# Mutating an antibody Fv against a snaclec beta subunit

The target is snaclec GPIB-binding protein subunit beta from Bothrops jararaca.

Target sequence: DCPSDWSPYGGHCYKLFKQRMNWADAENLCAQQRKESHLVSFHSSEEVDFLVLLTFPILGPDLYWTGLSNIWNGCSFEWSDGTKVNYNAWASESECVASKTTDNQWWSFPCTRLQYFVCEFQA

Starting Fv, numbered sequentially along each chain: VH: QVQLQQSGPRLVRPSQTLSLTCAISGDSITSIFAIWSWIRQSPSRGLEWLGRTAVGHLSVNDYAVSVKSRITVNPDTSRNQFTLQLNSVTPEDTALYYCARLSYDRTQEGWPFDYWGQGTLVTVSS VL: QSALTQPASVSGSPGQSITISCTGTSSDIGRLDTVSWYQQHPDKAPKVLLYEVSMRPSGVSSRFSGSKSGNTASLTISGLQAEDQADYHCSSILSADRTVFGGGTKLTVL

Modelled complex:
Amino acid sequence: DCPSDWSPYGGHCYKLFKQRMNWADAENLCAQQRKESHLVSFHSSEEVDFLVLLTFPILGPDLYWTGLSNIWNGCSFEWSDGTKVNYNAWASESECVASKTTDNQWWSFPCTRLQYFVCEFQA
Amino acid sequence: QVQLQQSGPRLVRPSQTLSLTCAISGDSITSIFAIWSWIRQSPSRGLEWLGRTAVGHLSVNDYAVSVKSRITVNPDTSRNQFTLQLNSVTPEDTALYYCARLSYDRTQEGWPFDYWGQGTLVTVSS
Amino acid sequence: QSALTQPASVSGSPGQSITISCTGTSSDIGRLDTVSWYQQHPDKAPKVLLYEVSMRPSGVSSRFSGSKSGNTASLTISGLQAEDQADYHCSSILSADRTVFGGGTKLTVL
């Protein structure tokens, strides 16, 4: 069972936080709630429908952070000759994915943008 | 088939409270897919959203700034209905009042006002 | 602060296509696509034609279509019929405590 201030669905517990945070701070706040808690991940349209129903009545039309990101840490690429990547010149910042409260649409933004967020953990 | 049936007095004196009821059939006021709303219409202001309630997973009440100090929207789960109370009315509250369901369409995704009550013309007059 | 602006009236002949505009600010229309359209015949409650800019509920004719460009949403009625004579309202949900409607457009079928 879920804590009284968390909403159950599909064997997981979810909570909308009405604080706007950048992605990293939101993910950290989820982890502070529970050891195994993270920003929400979606694996079906039914799960997205549930998140719409959780968020839209509270926020109206808005966006919330999900756990999906392309955060680059500088160590995940390699040169074809096997040498280490020790110099970077990326033209763009990392992007993080938010979902709309109204439907099943995902938007990417710089991860520094402040958004509401939903945390999830397995019950 | 969803139907919204309105009832309430059609004449209210200034400074009194306007009270209307919207009875729901074919759906439950506790539906997680629905937000229950009051909207009024007058020749001078057109359609005007007043407020809403939802009782499903989370209890929600929100009201338009213009009436927030005077309005209450209450669900009644035992009678499957919801009410509008608007206090301290003036002649400018004379309007055709509708209840409406804002419902999540799971097939196409999105939130239409898909069912409306029949309307109640309320006159505020001495 | 925003208001949705619609033309007061439009007219067309049977068989023609007409378009009704609904203009707001980017914070009202352009960001999250919450625009809806309602048809209202005299002495009747509004009936939803479109929501989320272009989605048609079951039972609404494909003659009704919607689009958005910048801060202007449009309702297009193709193959105009006499029974299309009615008032048309656009609407946008802006926040949990704020839903707005346009002033309405009276469509006359000539």

All structures and outcomes here are computed predictions, and none is confirmed by experiment.

## Step 1: heavy-chain E109→T

With the starting design as the baseline, E109→T leaves predicted affinity about level. In CDR-H3, heavy-chain E109 touches target D103 and N104 and hydrogen-bonds to the latter's backbone, but it also puts a negative charge near target D49. Threonine keeps only the D103 contact. Relief from repulsion may offset the lost hydrogen bond. The starting design remains the current lead.

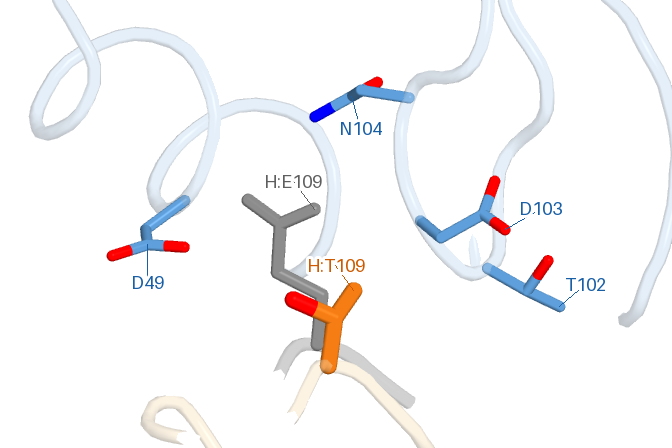
Heavy-chain E109→T beside target D49, D103 and N104, with the old side chain gray, the new one orange and target residues blue. Throughout, dashed lines are the polar contacts of just the one model drawn; only those that persist from model to model count as bonds in the text.

## Step 2: heavy-chain W111→F

In the W111→F mutant, predicted binding is diminished. This CDR-H3 tryptophan spans target V52, L53 and F56 on a helix and reaches T102 on a target loop. Phenylalanine retains only V52 and F56, suggesting that the smaller ring cannot cover the patch. Tryptophan stays.

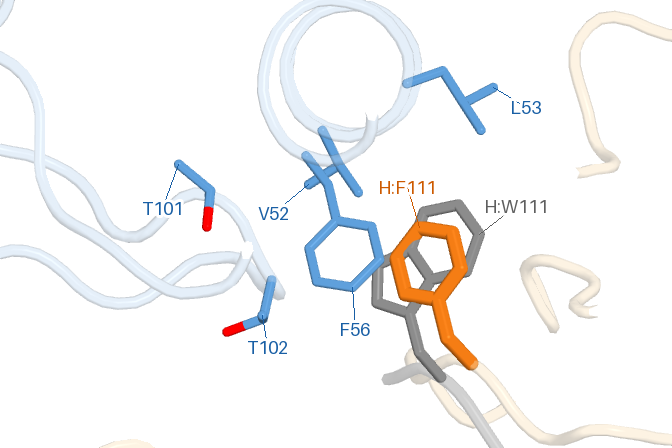
Heavy-chain W111→F with target V52, L53, F56 and T102.

## Step 3: heavy-chain I35→Y

Computed against the current lead, I35→Y is strongly negative for binding. The CDR-H1 isoleucine rests against target F56 and P57, whereas the mutant cannot be placed reliably. A large aromatic ring may not fit here, though there are no dependable new contacts to confirm this. The mutation is dropped.

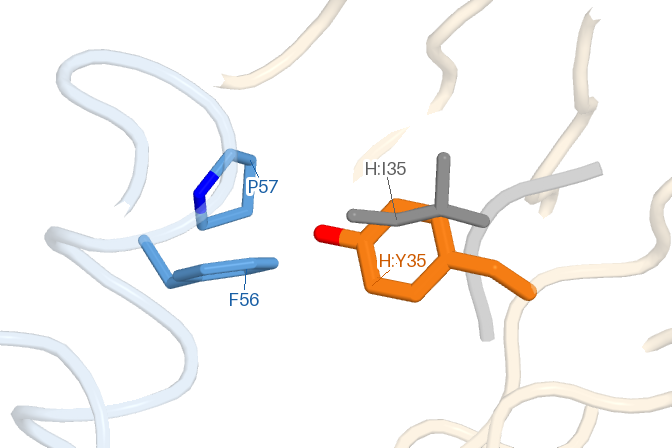
Heavy-chain I35→Y with target F56 and P57.

## Step 4: heavy-chain R52→M + light-chain R31→L

Judged against the current lead, this pair confers weaker predicted binding. Heavy-chain R52 in CDR-H2 hydrogen-bonds to the backbone of target P57; methionine cannot donate that bond and only grazes the proline. In CDR-L1, light-chain L31 removes a positive charge near target R113 and contacts target W107. The lost hydrogen bond is a plausible cause, but the two effects cannot be separated. Neither mutation is kept.

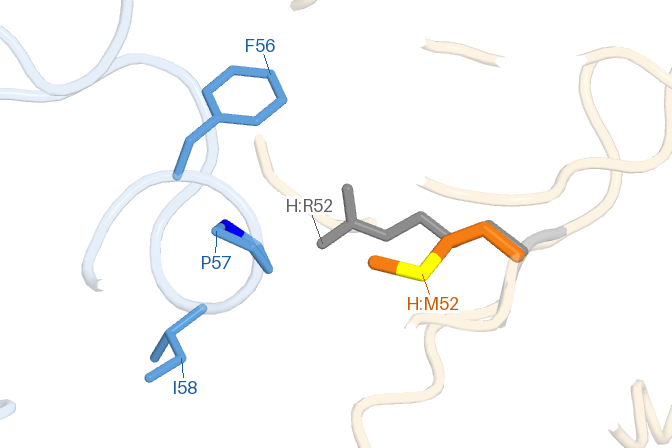
Heavy-chain R52→M with target F56, P57 and I58.

## Step 5: heavy-chain W111→S

Once W111→S is made, the binder is expected to grip far more loosely than the current lead. Serine offers almost none of tryptophan's nonpolar surface, and no trustworthy binding arrangement emerges. Together with phenylalanine, this suggests that the penalty grows as the side chain shrinks. Tryptophan again stays.

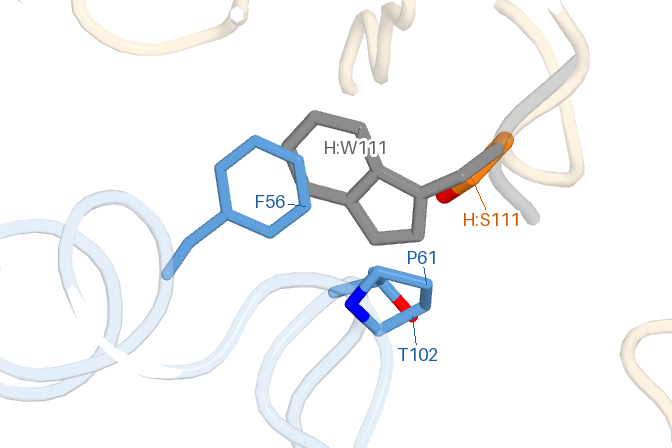
Heavy-chain W111→S with target F56, P61 and T102, the old binder overlaid on the new pose.

## Step 6: heavy-chain G110→L

Relative to the current lead, G110→L is predicted to bind worse. The CDR-H3 glycine only brushes target T102. Leucine finds no consistent contact, and the binder sits differently on the target. Glycine allows tight turns and close approaches, so its value may lie in shaping the loop. It is retained.

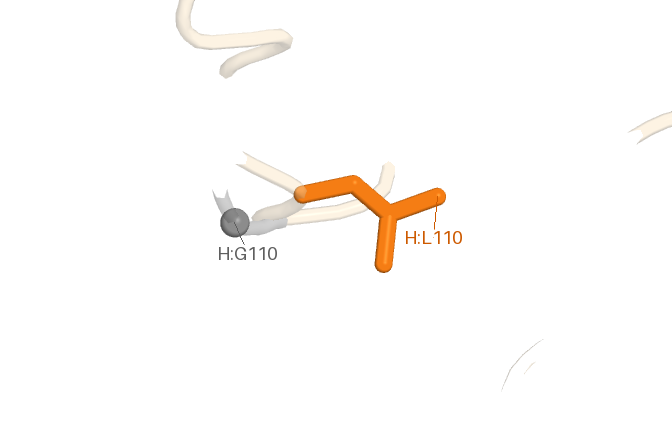
Heavy-chain G110→L, the old binder overlaid on the new pose, with no target residue near enough to draw.

## Step 7: heavy-chain H57→L + heavy-chain E109→R

With the current lead as the baseline, this pair raises predicted affinity. In CDR-H2, position 57 trades histidine's hydrogen bond to target S7 for leucine's nonpolar contact with target F50, L53 and L54. At heavy-chain 109, arginine gives up the bond to target N104 but turns repulsion from target D49 into a salt bridge, while touching target V48 and D103. Light-chain R31 also gains a salt bridge with target D62.

Both mutations suit their surroundings, and this step cannot divide the credit. The double mutant becomes the current lead.

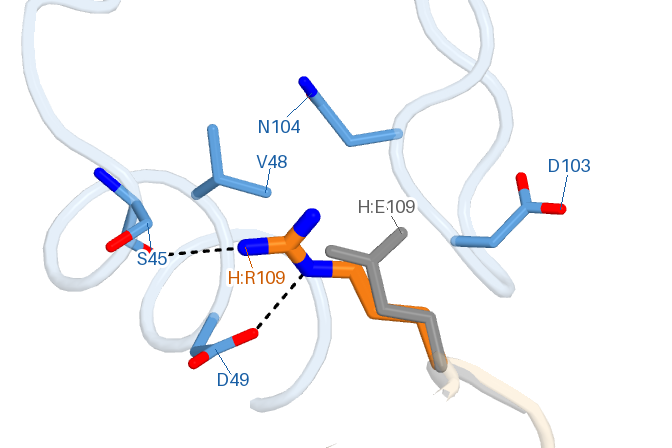
Heavy-chain E109→R with target V48, D49, D103 and N104.

## Step 8: heavy-chain L57→Y

In the L57→Y mutant, predicted binding is preserved. Tyrosine covers target F50, L53 and L54 just as leucine does, so this helical surface seems to accept either an aliphatic or an aromatic partner. Elsewhere, light-chain D33 pairs with target K100 while light-chain R31 loses its salt bridge. Leucine stays.

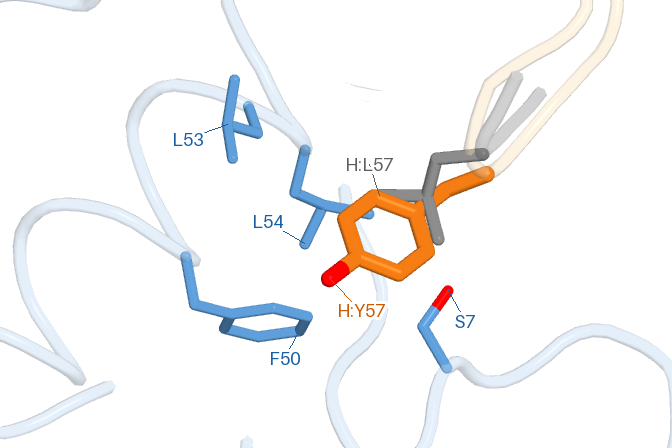
Heavy-chain L57→Y with target S7, F50, L53 and L54.

## Step 9: light-chain L94→V

Computed against the current lead, L94→V is slightly positive for binding. Both side chains at this CDR-L3 position merely skim target P61, so the contacts do not explain the small gain. Valine is carried forward.

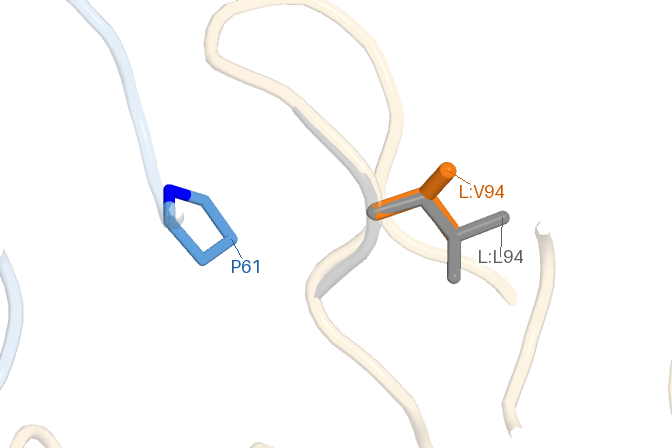
Light-chain L94→V with target P61.

## Step 10: heavy-chain I32→R

Judged against the current lead, I32→R confers essentially no change in predicted binding. Either residue at this CDR-H1 position leans on target L53. Arginine's hydrocarbon stem can presumably stand in for isoleucine, while its charge finds no partner on the target. The mutation is not adopted.

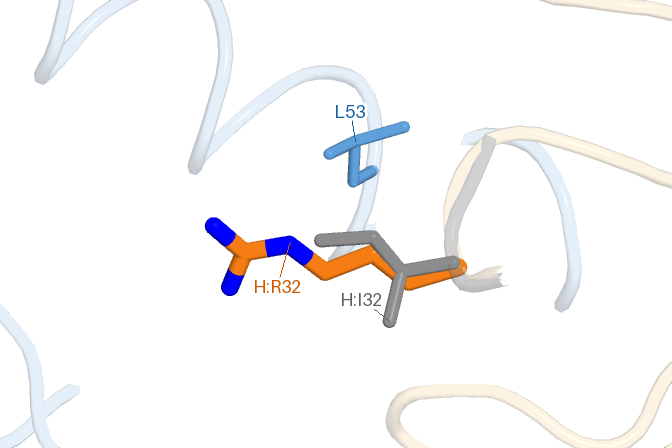
Heavy-chain I32→R with target L53.

## Step 11: heavy-chain R109→N

Once R109→N is made, the modelled grip is looser than the current lead's. In the lead, arginine forms a salt bridge with target D49, hydrogen-bonds to the backbone of target S45 and touches target V48 and D103. The shorter, neutral asparagine retains only D103.

Glutamate, threonine and asparagine all reach target D103, but only arginine pairs with D49. This suggests that length and positive charge matter more than simply removing an acid. Arginine stays.

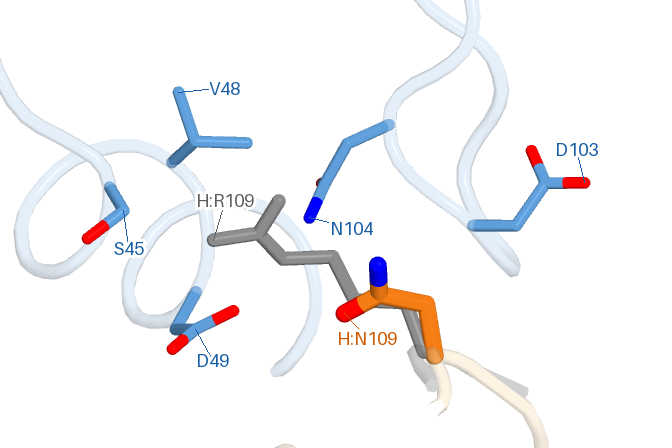
Heavy-chain R109→N with target S45, V48, D49 and D103.

## Step 12: heavy-chain L58→V

Relative to the current lead, L58→V is predicted to bind better. The CDR-H2 leucine contacts only target I58, whereas valine meets both P57 and I58. Nearby heavy-chain V60 also gains contact with target I58. A shorter side chain, branched close to the backbone, may let the loop settle more snugly. This variant becomes the current lead.

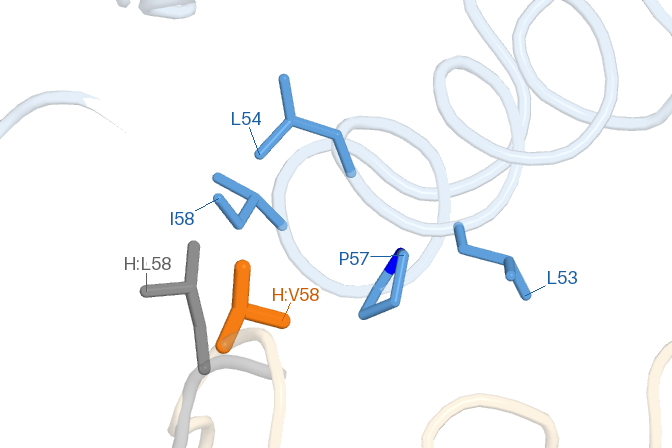
Heavy-chain L58→V with target L53, L54, P57 and I58.

## Step 13: heavy-chain V58→T + light-chain L32→F

With the current lead as the baseline, this pair probably lowers predicted affinity. Heavy-chain T58 keeps target I58 but loses P57. Light-chain L32 in CDR-L1 nestles among target P61, D62, L63, K100 and W107, and its backbone hydrogen-bonds to K100. Phenylalanine keeps only P61 and D62. Its rigid ring may fit poorly, although this pair alone cannot assign the cause. Both mutations are dropped.

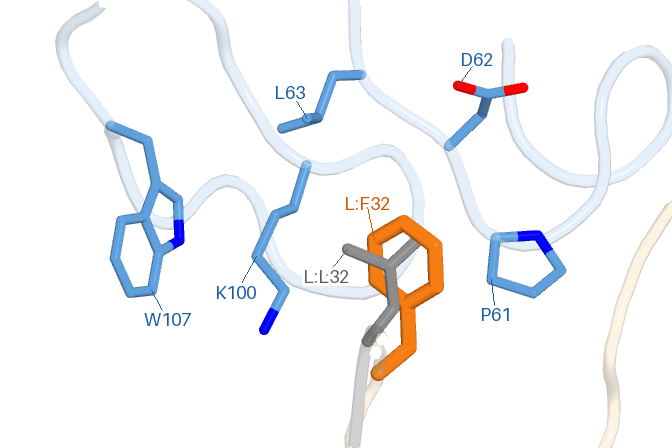
Light-chain L32→F with target P61, D62, L63, K100 and W107.

## Step 14: heavy-chain Y104→L

In the Y104→L mutant, predicted binding is greatly diminished. The CDR-H3 tyrosine lies along target D49, V52 and L53 and hydrogen-bonds to D49. Leucine has no hydroxyl and contacts target L53 and F56 instead.

The changes spread: heavy-chain I35 and L102 lose target F56, and the salt bridge to target D49 passes from heavy-chain R109 to R106. Tyrosine thus appears both to anchor the loop and to keep its neighbours in place. It is retained.

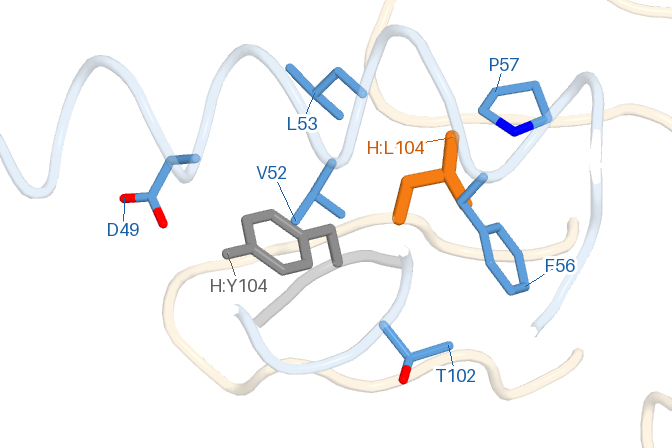
Heavy-chain Y104→L with target D49, V52, L53 and F56.

## Step 15: heavy-chain V58→T

Computed against the current lead, V58→T alone is flat for binding. Threonine resembles valine in shape and keeps target I58, though it loses P57. Compact shape may therefore explain valine's advantage over leucine better than the proline contact does. The result also points to light-chain L32→F as the likelier source of the probable decline in step 13. Valine stays.

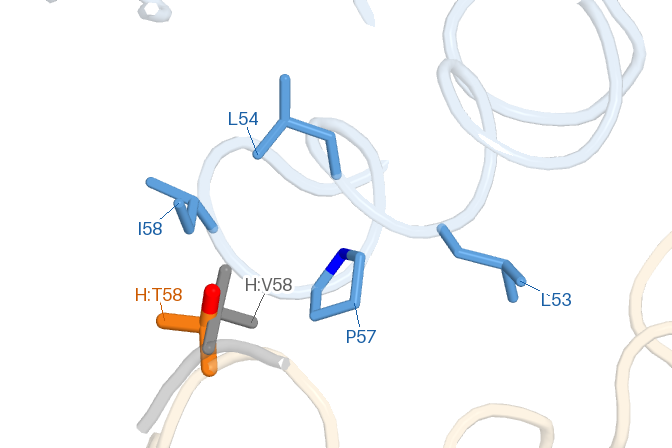
Heavy-chain V58→T with target L53, L54, P57 and I58.

## Step 16: light-chain L32→R + light-chain A96→W

Judged against the current lead, this pair confers poorer predicted binding. At light-chain 32, arginine replaces leucine's broad contacts with a hydrogen bond to the backbone of target P61. In CDR-L3, tryptophan rests on target L59, which alanine only brushes. Losing the leucine's fit would agree with step 13, but the bulky tryptophan could also contribute. Neither is kept.

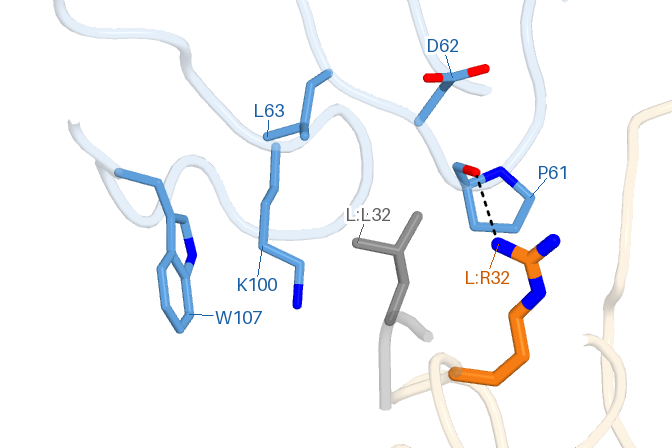
Light-chain L32→R with target P61, D62, L63, K100 and W107.

## Step 17: light-chain A96→S

Once A96→S is made, the binder is expected to grip about as tightly as the current lead. Both small residues make only glancing contact with target P57 through G60, and the added hydroxyl gains no hydrogen bond to the target. Alanine stays.

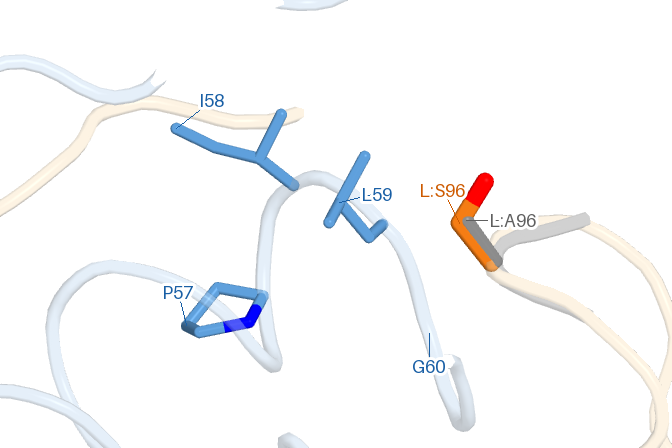
Light-chain A96→S with target P57, I58, L59 and G60.

## The final design

The best design carries heavy-chain H57→L + L58→V + E109→R and light-chain L94→V. It is predicted to bind far better than the starting Fv.

Final sequence: VH: QVQLQQSGPRLVRPSQTLSLTCAISGDSITSIFAIWSWIRQSPSRGLEWLGRTAVGLVSVNDYAVSVKSRITVNPDTSRNQFTLQLNSVTPEDTALYYCARLSYDRTQRGWPFDYWGQGTLVTVSS VL: QSALTQPASVSGSPGQSITISCTGTSSDIGRLDTVSWYQQHPDKAPKVLLYEVSMRPSGVSSRFSGSKSGNTASLTISGLQAEDQADYHCSSIVSADRTVFGGGTKLTVL

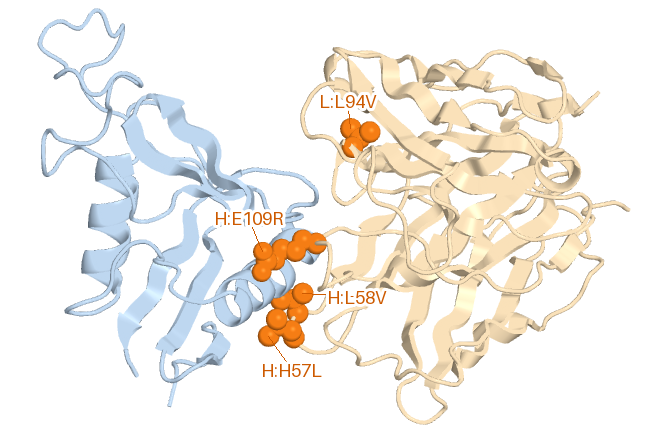
The whole final complex, with the target pale blue, the binder pale orange and side chains that differ from the start as orange spheres.

## What this target wants from a binder

The predictions favor broad nonpolar coverage of the target's helical surface from F50 to I58, with polar partners for target D49 at its edge. In CDR-H3, that means a large aromatic at heavy-chain W111, a ring and hydroxyl at Y104, and a long, positive side chain at R109. In CDR-H2, leucine or tyrosine suits heavy-chain 57, and compact valine or threonine suits 58. Heavy-chain R52 and its bond to the target backbone are probably worth keeping.

On the light chain, the predictions favor leucine at 32, fitted between the target's P61–L63 segment and its strand residues K100 and W107, although that evidence comes from paired mutations. Valine is slightly preferred at light-chain 94.

They disfavor shrinking heavy-chain W111, replacing heavy-chain Y104 with leucine, and adding bulk at heavy-chain I35 or G110. Lightly engaged positions can be more forgiving: arginine at heavy-chain 32 and serine at light-chain 96 leave predicted binding about the same.